# Fitting a helical minibinder to a thioesterase domain

How do you hold a surface made of flexible methionines, branched hydrocarbons and loops with exposed backbone? Its greasy patches call for a match in shape, while its polar groups need partners in exchange for the water they give up. That is the problem posed by our target, a thioesterase domain-containing protein from Alphaproteobacteria.

Here is the target: MSDHAQTFLDIGMKQPSQSSQTLGFKLIEMDVKAGTARVEFAGKPEFANPTGFIQGGFLSAMLDDVMGMMAMLKVAPKSFASTIDLHVHYLRPVRIGKIEVAARITNKGPSIMFAEADLYDCRGKVSAKATSALAITPLQIKSDL

And here is our starting binder, 74 residues in three helices: SADEASRRRVEELVDEMLRLAAPDDEFLRNYIGEHGFIAHQPGLNAAAQQVMIDRLEELAPMVREAARRRARRQ

This is the structural model for those sequences.
């Protein structure tokens, strides 16, 4: 147990999850078949403007992170998903504190899929909404050179 | 116990694939790592964890085959 955990850490879990770690990503629940997830994020002081409200760009990153994760899992392992666009409506200012994102894959074709997400502030009020289109690309594994 | 076995299986698959993946195949290494990160999330229910294991079990042969092809050419 500990030997495997240490090896796993030594090889590194630092890959794409670094942005998720910065945002404070914590999975609440996920249903890959349904294409849904709920994730908690940390609205950290360093993300806030001087008035104590989280800059919209960080909220957009949280929304994108969950929609992108669900899109990837929907097509893995033969393919991956790449965001084509991200549209965010900021409905209410968001204070420092816990943030929750609920995301779902709404449509999937052979080449493109669509996702939606809602962001909730620490009081549970929907404070931003997003939609995204994502391209589906076959995974290519380097076998030469 | 069952959850522990599942987490151990995820660790074994990710560790094997990262050892086998070409050192300069950064995209694949990130892809493997991202799956491992999600599969280790404490909020993952049993059904979702099984999906993650199934995906890793399906990915692993692809990585092994690429590694075998590289070994034959060396």
């Amino acid at each position: 147990m500990s030997d495997h955990a240490q090896t796993f850490l030594d090889i590194g879990m630092k890959q794409p999850s670094q942005s998720s770690q910065t945002l404070g990503f914590k999975l609440i629940e996920m249903d890959v078949k349904a294409g849904t997830a709920r994730v908690e994020f940390a609205g950290k002081p360093e993300f806030a403007n001087p008035t104590g409200f989280i800059q919209g760009g960080f909220l957009s990153a949280m929304l994108d992170d969950v929609m992108g994760m669900m899109a990837m899992l929907k097509v893995a392992p033969k393919s991956f998903a790449s965001t084509i666009d991200l549209h965010v409506h900021y409905l209410r200012p968001v204070r420092i504190g816990k943030i929750e994102v609920a995301a779902r894959i709404t449509n999937k074709g052979p080449s493109i899929m669509f996702a939606e997400a809602d962001l909730y502030d620490c009081r549970g009020k929907v404070s931003a909404k997003a939609t995204s289109a994502l391209a589906i690309t076959p995974l290519q594994i380097k076998s030469d050179l | 116990s069952a959850d522990e076995a599942s987490r151990r299986r995820v660790e074994e698959l990710v560790d094997e694939m990262l050892r086998l993946a070409a050192p300069d195949d950064e995209f694949l290494r990130n892809y493997i790592g991202e799956h491992g990160f999600i599969a280790h999330q404490p909020g993952l229910n049993a059904a979702a964890q099984q999906v993650m294991i199934d995906r890793l079990e399906e990915l692993a042969p692809m990585v092994r085959e690429a590694a075998r092809r590289r070994a034959r050419r060396q």

Every structure and effect I describe comes from a computational prediction, and none is measured. Each candidate is made from the best design so far, the parent, and compared with it. Substitutions are always in the binder.

## L28→W

Predicted binding, given L28→W, drops sharply. L28, in the second helix, rests against target I141. Tryptophan keeps that contact and adds target L139, but the neighboring binder loop lets go of target K142, losing a salt bridge from D24 and a hydrogen bond from D25. The larger ring may crowd that loop out of position.

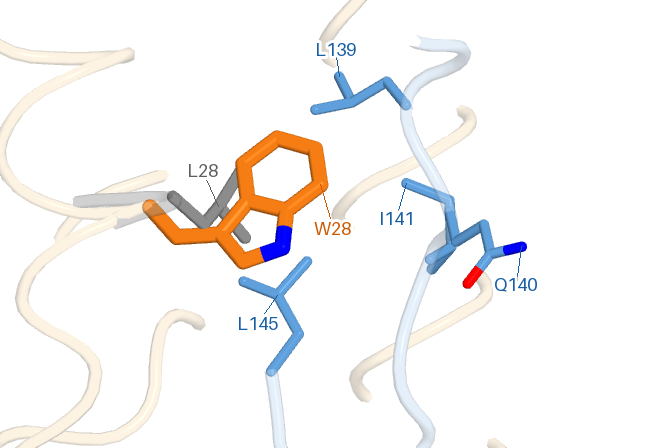
L28→W beside target L139 and I141, with the old side chain gray, the new one orange and target residues blue. Dashes in these pictures mark polar contacts in a single prediction; the text follows the consensus of the predictions, so the two can differ.

## Y31→L + M52→I

The Y31→L + M52→I form is predicted to grip the target less tightly. Binder Y31 lies against target M72, P77, F80 and L139 and hydrogen-bonds to the backbone of P77 and S79. Leucine, with neither ring nor hydroxyl, reaches only M72 and P77. In the third helix, position 52 loses target M30 and L73. Either loss could matter.

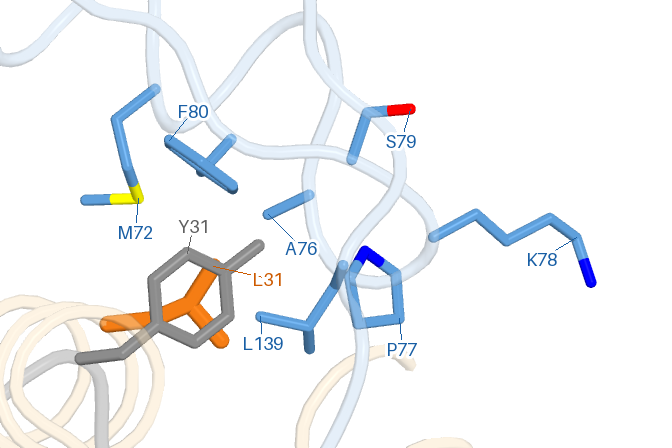
Y31→L among target M72, P77, S79, F80 and L139.

## I38→W

I38→W: a worse binder, by prediction. Binder I38 sits on a hydrophobic patch of target M30, M69 and L73. Tryptophan trades M30 for target M72, which binder E34 no longer touches. This suggests that the patch cares about shape as well as greasiness.

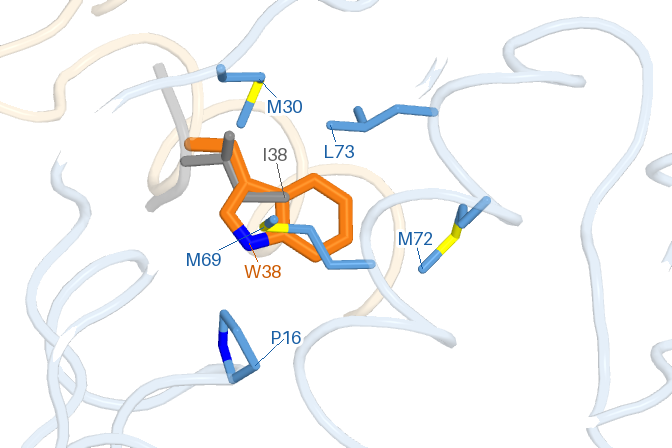
I38→W with target M30, M69, M72 and L73.

## E58→F

Computed binding, given E58→F, falls steeply. This third-helix glutamate touches target P77, and phenylalanine touches both P77 and K78. But binder Y31 loses its packing and hydrogen bond with P77, and binder H35 leaves target A76. The ring seems to gain its contact at its neighbors' expense, and it removes a negative charge beside a lysine.

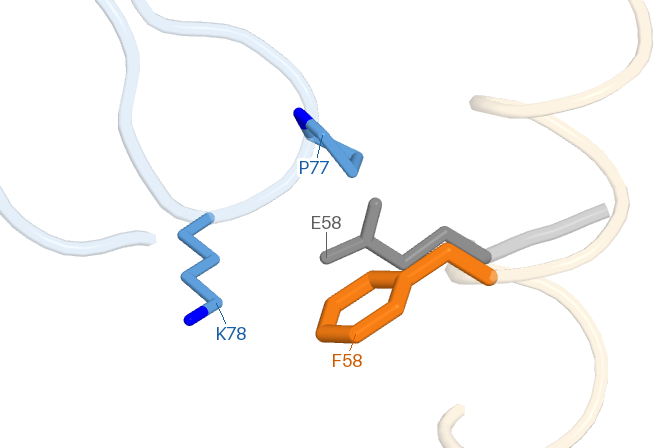
E58→F next to target P77 and K78.

## D25→S

The D25→S form holds the target less tightly in the model. Binder D25 hydrogen-bonds to the backbone of target K142, whereas the shorter, neutral serine only grazes target D144. Binder D24 also loses its salt bridge, so the two loop aspartates probably work together.

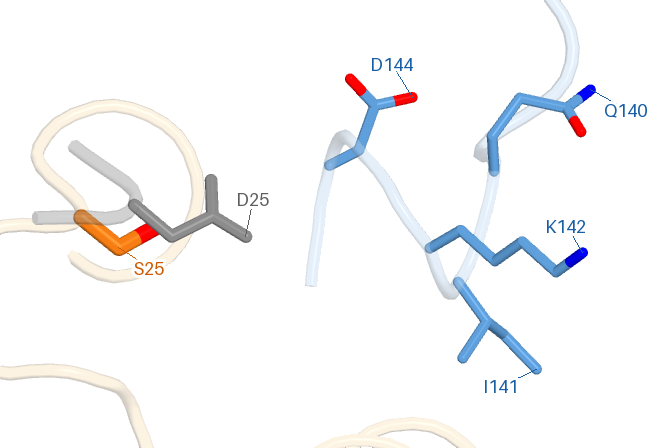
D25→S near target K142 and D144.

## E4→M + F37→L

E4→M + F37→L: a weaker predicted binder. Position 4, in the first helix, has no lasting target contact either way. Binder F37 leans on target F25, while leucine leaves it and merely brushes target F8, I11, G12 and S17. The lost aromatic pairing is our suspect, though this candidate cannot separate the two substitutions.

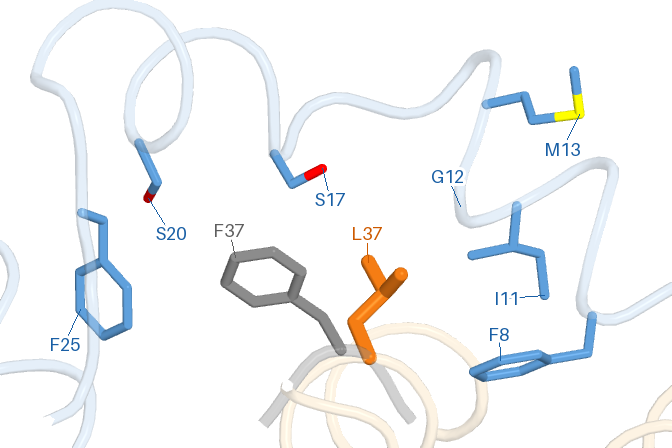
F37→L with target F8, I11, G12, S17 and F25.

## F37→W + M62→L

Predicted binding, given F37→W + M62→L, stays about level. Tryptophan keeps target F25 and adds S20, while leucine in the third helix nearly loses target I141. Binder Q41 also loses its hydrogen bond to the backbone of target L27. Gains and losses may cancel, and the parent stays.

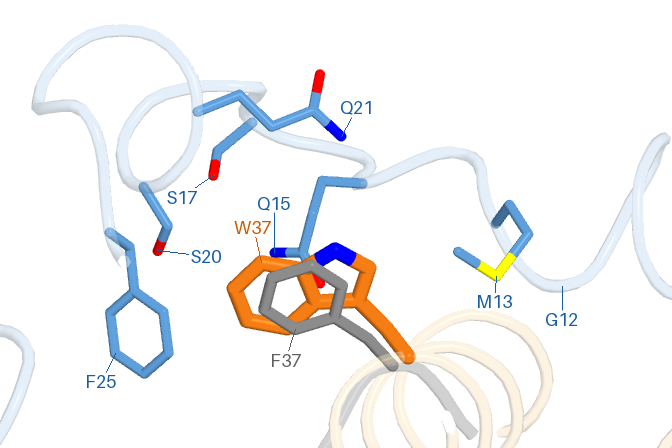
F37→W beside target S20 and F25.

## I38→V + E58→T

The I38→V + E58→T form is expected to grip less tightly. Valine, one carbon smaller, keeps target M30 and M69 but falls short of L73. Threonine still touches target P77 but carries no charge. An underfilled patch, the missing charge or both could be responsible.

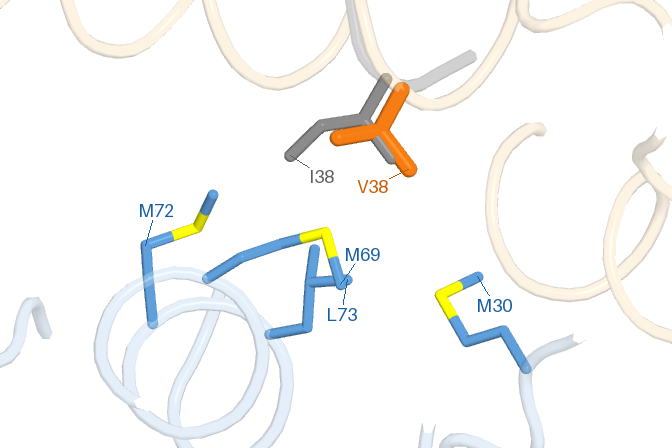
I38→V facing target M30, M69 and L73.

## G43→W

G43→W: a much worse binder in the prediction. This glycine, in the loop after the second helix, skims target L27 and I28. Tryptophan settles on L27, but binder Q41 loses its hydrogen bond there, and binder F37 and I38 lose target F25 and M69, respectively. The loop may need glycine's small size or flexibility.

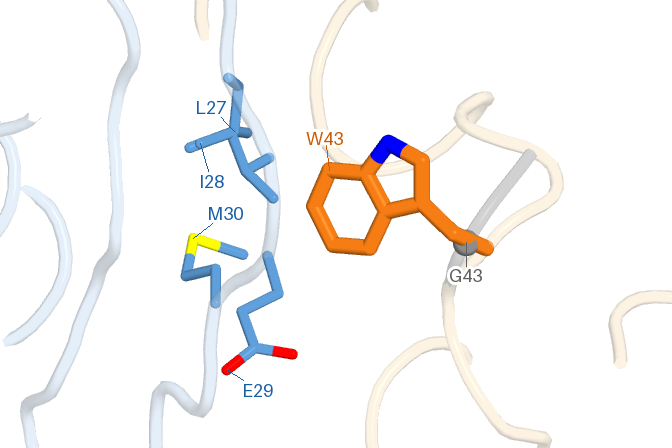
G43→W near target L27 and I28, with the old binder laid onto the new pose.

## A66→I + R69→V

Modelled binding, given A66→I + R69→V, drops a long way. Both third-helix positions touch target S143 in the parent. Now isoleucine contacts only target I141, and valine hardly reaches S143. The salt bridge and hydrogen bond from the binder's aspartates to target K142 go too. Side chains that branch close to the backbone may fit poorly on this stretch of helix.

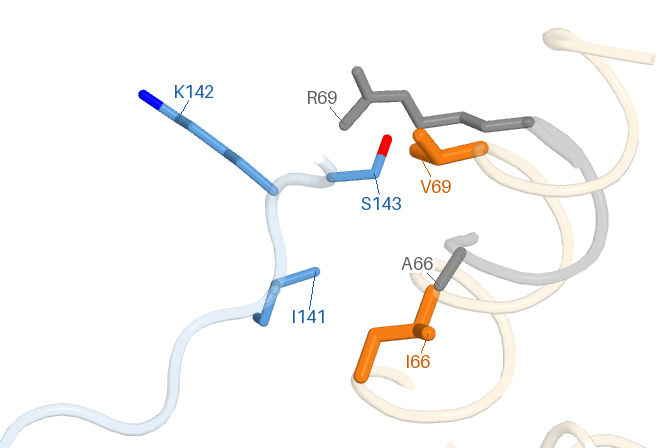
A66→I + R69→V along target I141, K142 and S143.

## E12→H + I38→M

The E12→H + I38→M form has a far looser predicted grip. Position 12 makes no stable target contact before or after. Methionine at 38 keeps only target M69, losing M30 and L73, and binder Q41 loses its hydrogen bond. A flexible chain plausibly fills this patch less well than isoleucine, although E12→H may contribute.

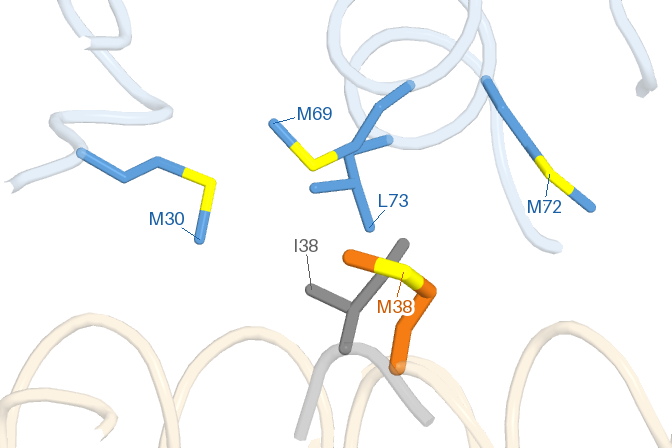
I38→M among target M30, M69 and L73.

## F37→L

F37→L alone: a worse binder, as computed. Leucine again abandons target F25, this time for target F8 and Q15, and binder Q41 comes off target L27. With the substitution isolated, we have firmer grounds to infer that an aromatic ring suits this position.

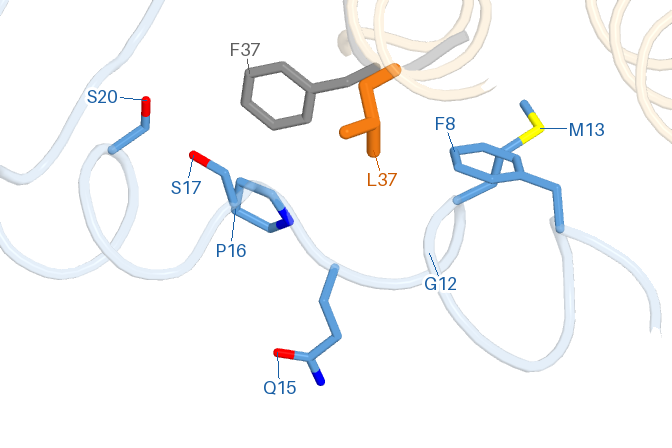
F37→L with target F8 and Q15.

## F37→W + L44→M

Predicted binding, given F37→W + L44→M, rises. Tryptophan keeps target F25 and spreads onto P16 and S20. In the binder loop, L44 rests on target M30, while methionine only skims L27 and M30. The broader ring is a tempting explanation, but it brings no net gain alongside M62→L, so its partner matters. Both substitutions go into the new parent.

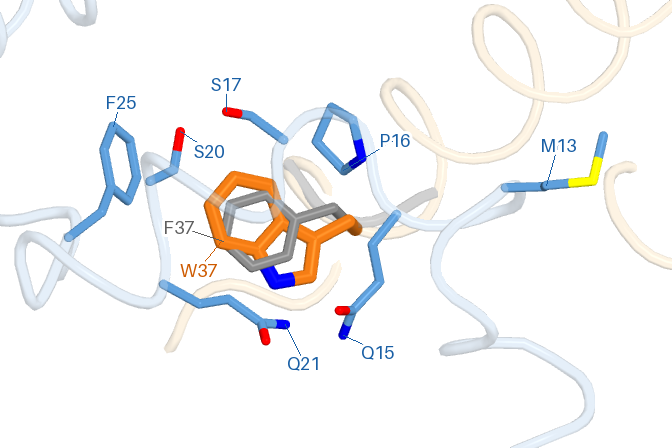
F37→W with target P16, S20 and F25.

## R55→I

The R55→I form is predicted to grip more tightly. Arginine, in the third helix, touches target A76 and hydrogen-bonds to the backbone of L73 and A76. Isoleucine gives up both bonds and nestles against A76 and P77. Why might that help? Alanine and proline offer a nonpolar surface, which a compact hydrocarbon can cover without stripping water from a charge. We carry I55 forward.

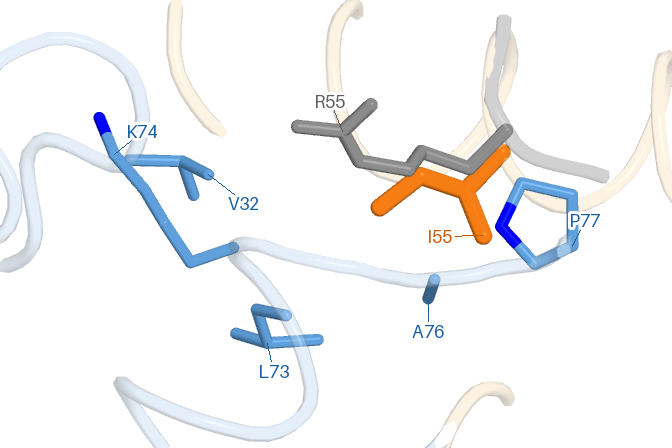
R55→I beside target L73, A76 and P77.

## E34→D + M44→F

E34→D + M44→F: a poorer predicted binder. Locally, little looks amiss. Aspartate keeps target M72, and phenylalanine adds target L27 to the M30 contact that methionine makes in this parent. The cost may lie elsewhere, since binder Y31 loses its packing against target P77, and binder I38 and M52 both lose target L73.

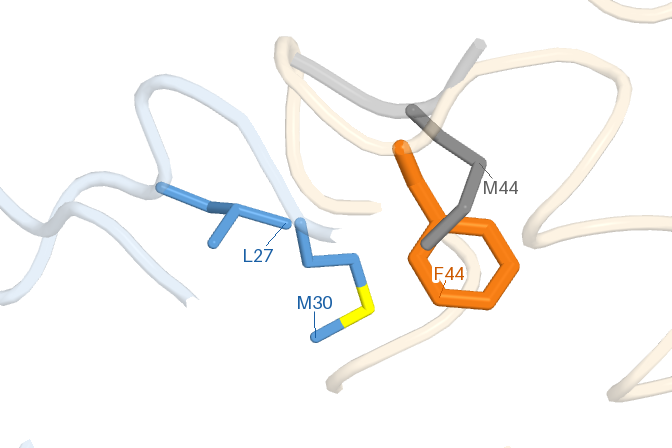
M44→F next to target L27 and M30.

## I38→T + H40→N

Computed binding, given I38→T + H40→N, drops sharply. Threonine loses all three of isoleucine's hydrophobic partners and just grazes target M72, while asparagine loses histidine's contact with target M13. Binder W37 and Q41 also slip off target F25 and L27. A small polar group probably suits the patch badly, though we cannot divide the blame.

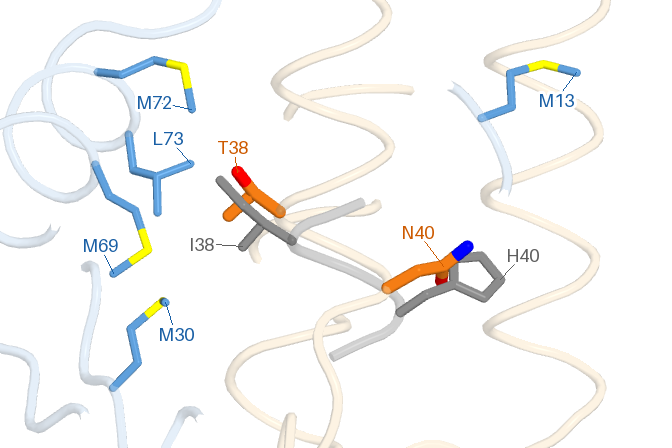
I38→T + H40→N with target M13, M30, M69, M72 and L73.

## H35→L + G36→R

The H35→L + G36→R form grips more tightly in the model. Leucine keeps target M72 but loses A76. Glycine lightly touches target M13, and arginine finds no lasting partner. The gains appear nearby, where binder E34 hydrogen-bonds to the side chain and backbone of target S17 and binder W37 reaches target Q21, although binder H40 loses M13 and Q41 loses its hydrogen bond. Both new residues favor helices, so they may steady the second helix. The pair joins the parent.

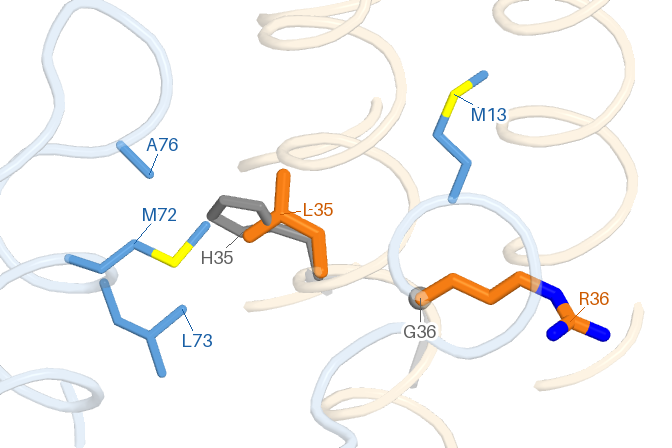
H35→L + G36→R near target M13, M72 and A76.

## E26→I

E26→I: essentially no change in predicted binding. Glutamate, at the start of the second helix, touches target L9, and isoleucine makes no consistent contact. That contact seems dispensable, and we keep the parent.

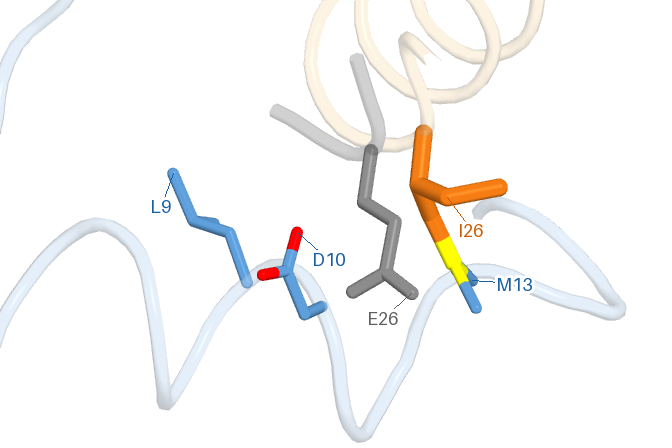
E26→I near target L9, D10 and M13.

## N45→D

Expected binding, given N45→D, stays about level. The loop asparagine scarcely meets target M30, and aspartate holds no contact, while binder M44 picks up target L27. The position appears peripheral, and the substitution is not kept.

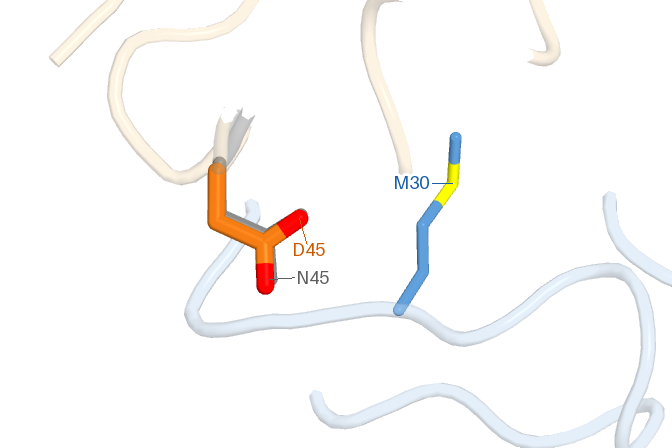
N45→D beside target M30.

## What this target wants from a binder

The best design carries H35→L + G36→R + F37→W + L44→M + R55→I. It is predicted to bind far better than the starting binder, with a confidently modelled interface.

Here is its sequence: SADEASRRRVEELVDEMLRLAAPDDEFLRNYIGELRWIAHQPGMNAAAQQVMIDILEELAPMVREAARRRARRQ

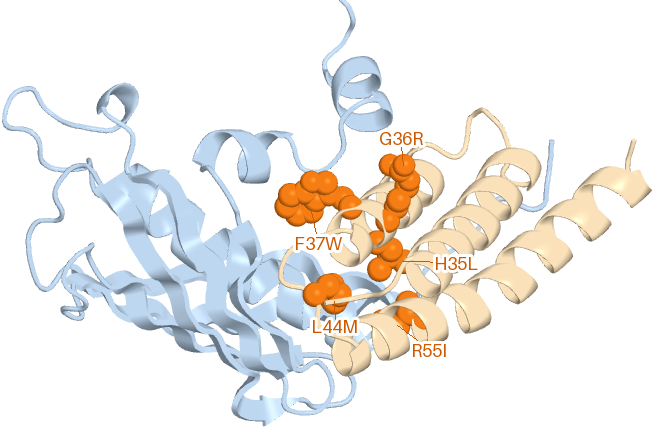
The final complex, with the target pale blue, the binder pale orange and side chains that differ from the start as orange spheres.

The predictions favor a second helix with three closely fitted side chains. Tyrosine at 31 combines packing on target M72, P77, F80 and L139 with a hydrogen bond to the backbone of S79. An aromatic at 37, tryptophan in the best design, covers target F25. Isoleucine at 38 spans target M30, M69 and L73, and every candidate that replaces it fares worse. Between these positions, binder L35 and R36 are favored as a pair, with binder E34 bonding to target S17.

On the third helix, the predictions prefer a compact hydrophobic residue at 55, against target A76 and P77, and retain glutamate at 58, which ends up in a salt bridge with target K78. They also favor keeping the binder's aspartates at 24 and 25 against target K142.

What they discourage is large rings at binder positions 28, 38, 43 and 58, leucine at 37, serine at 25, and branched residues at 66 and 69 together. Against this target, a new hydrophobic contact often seems to cost more than it earns when it displaces the packing and hydrogen bonds around it.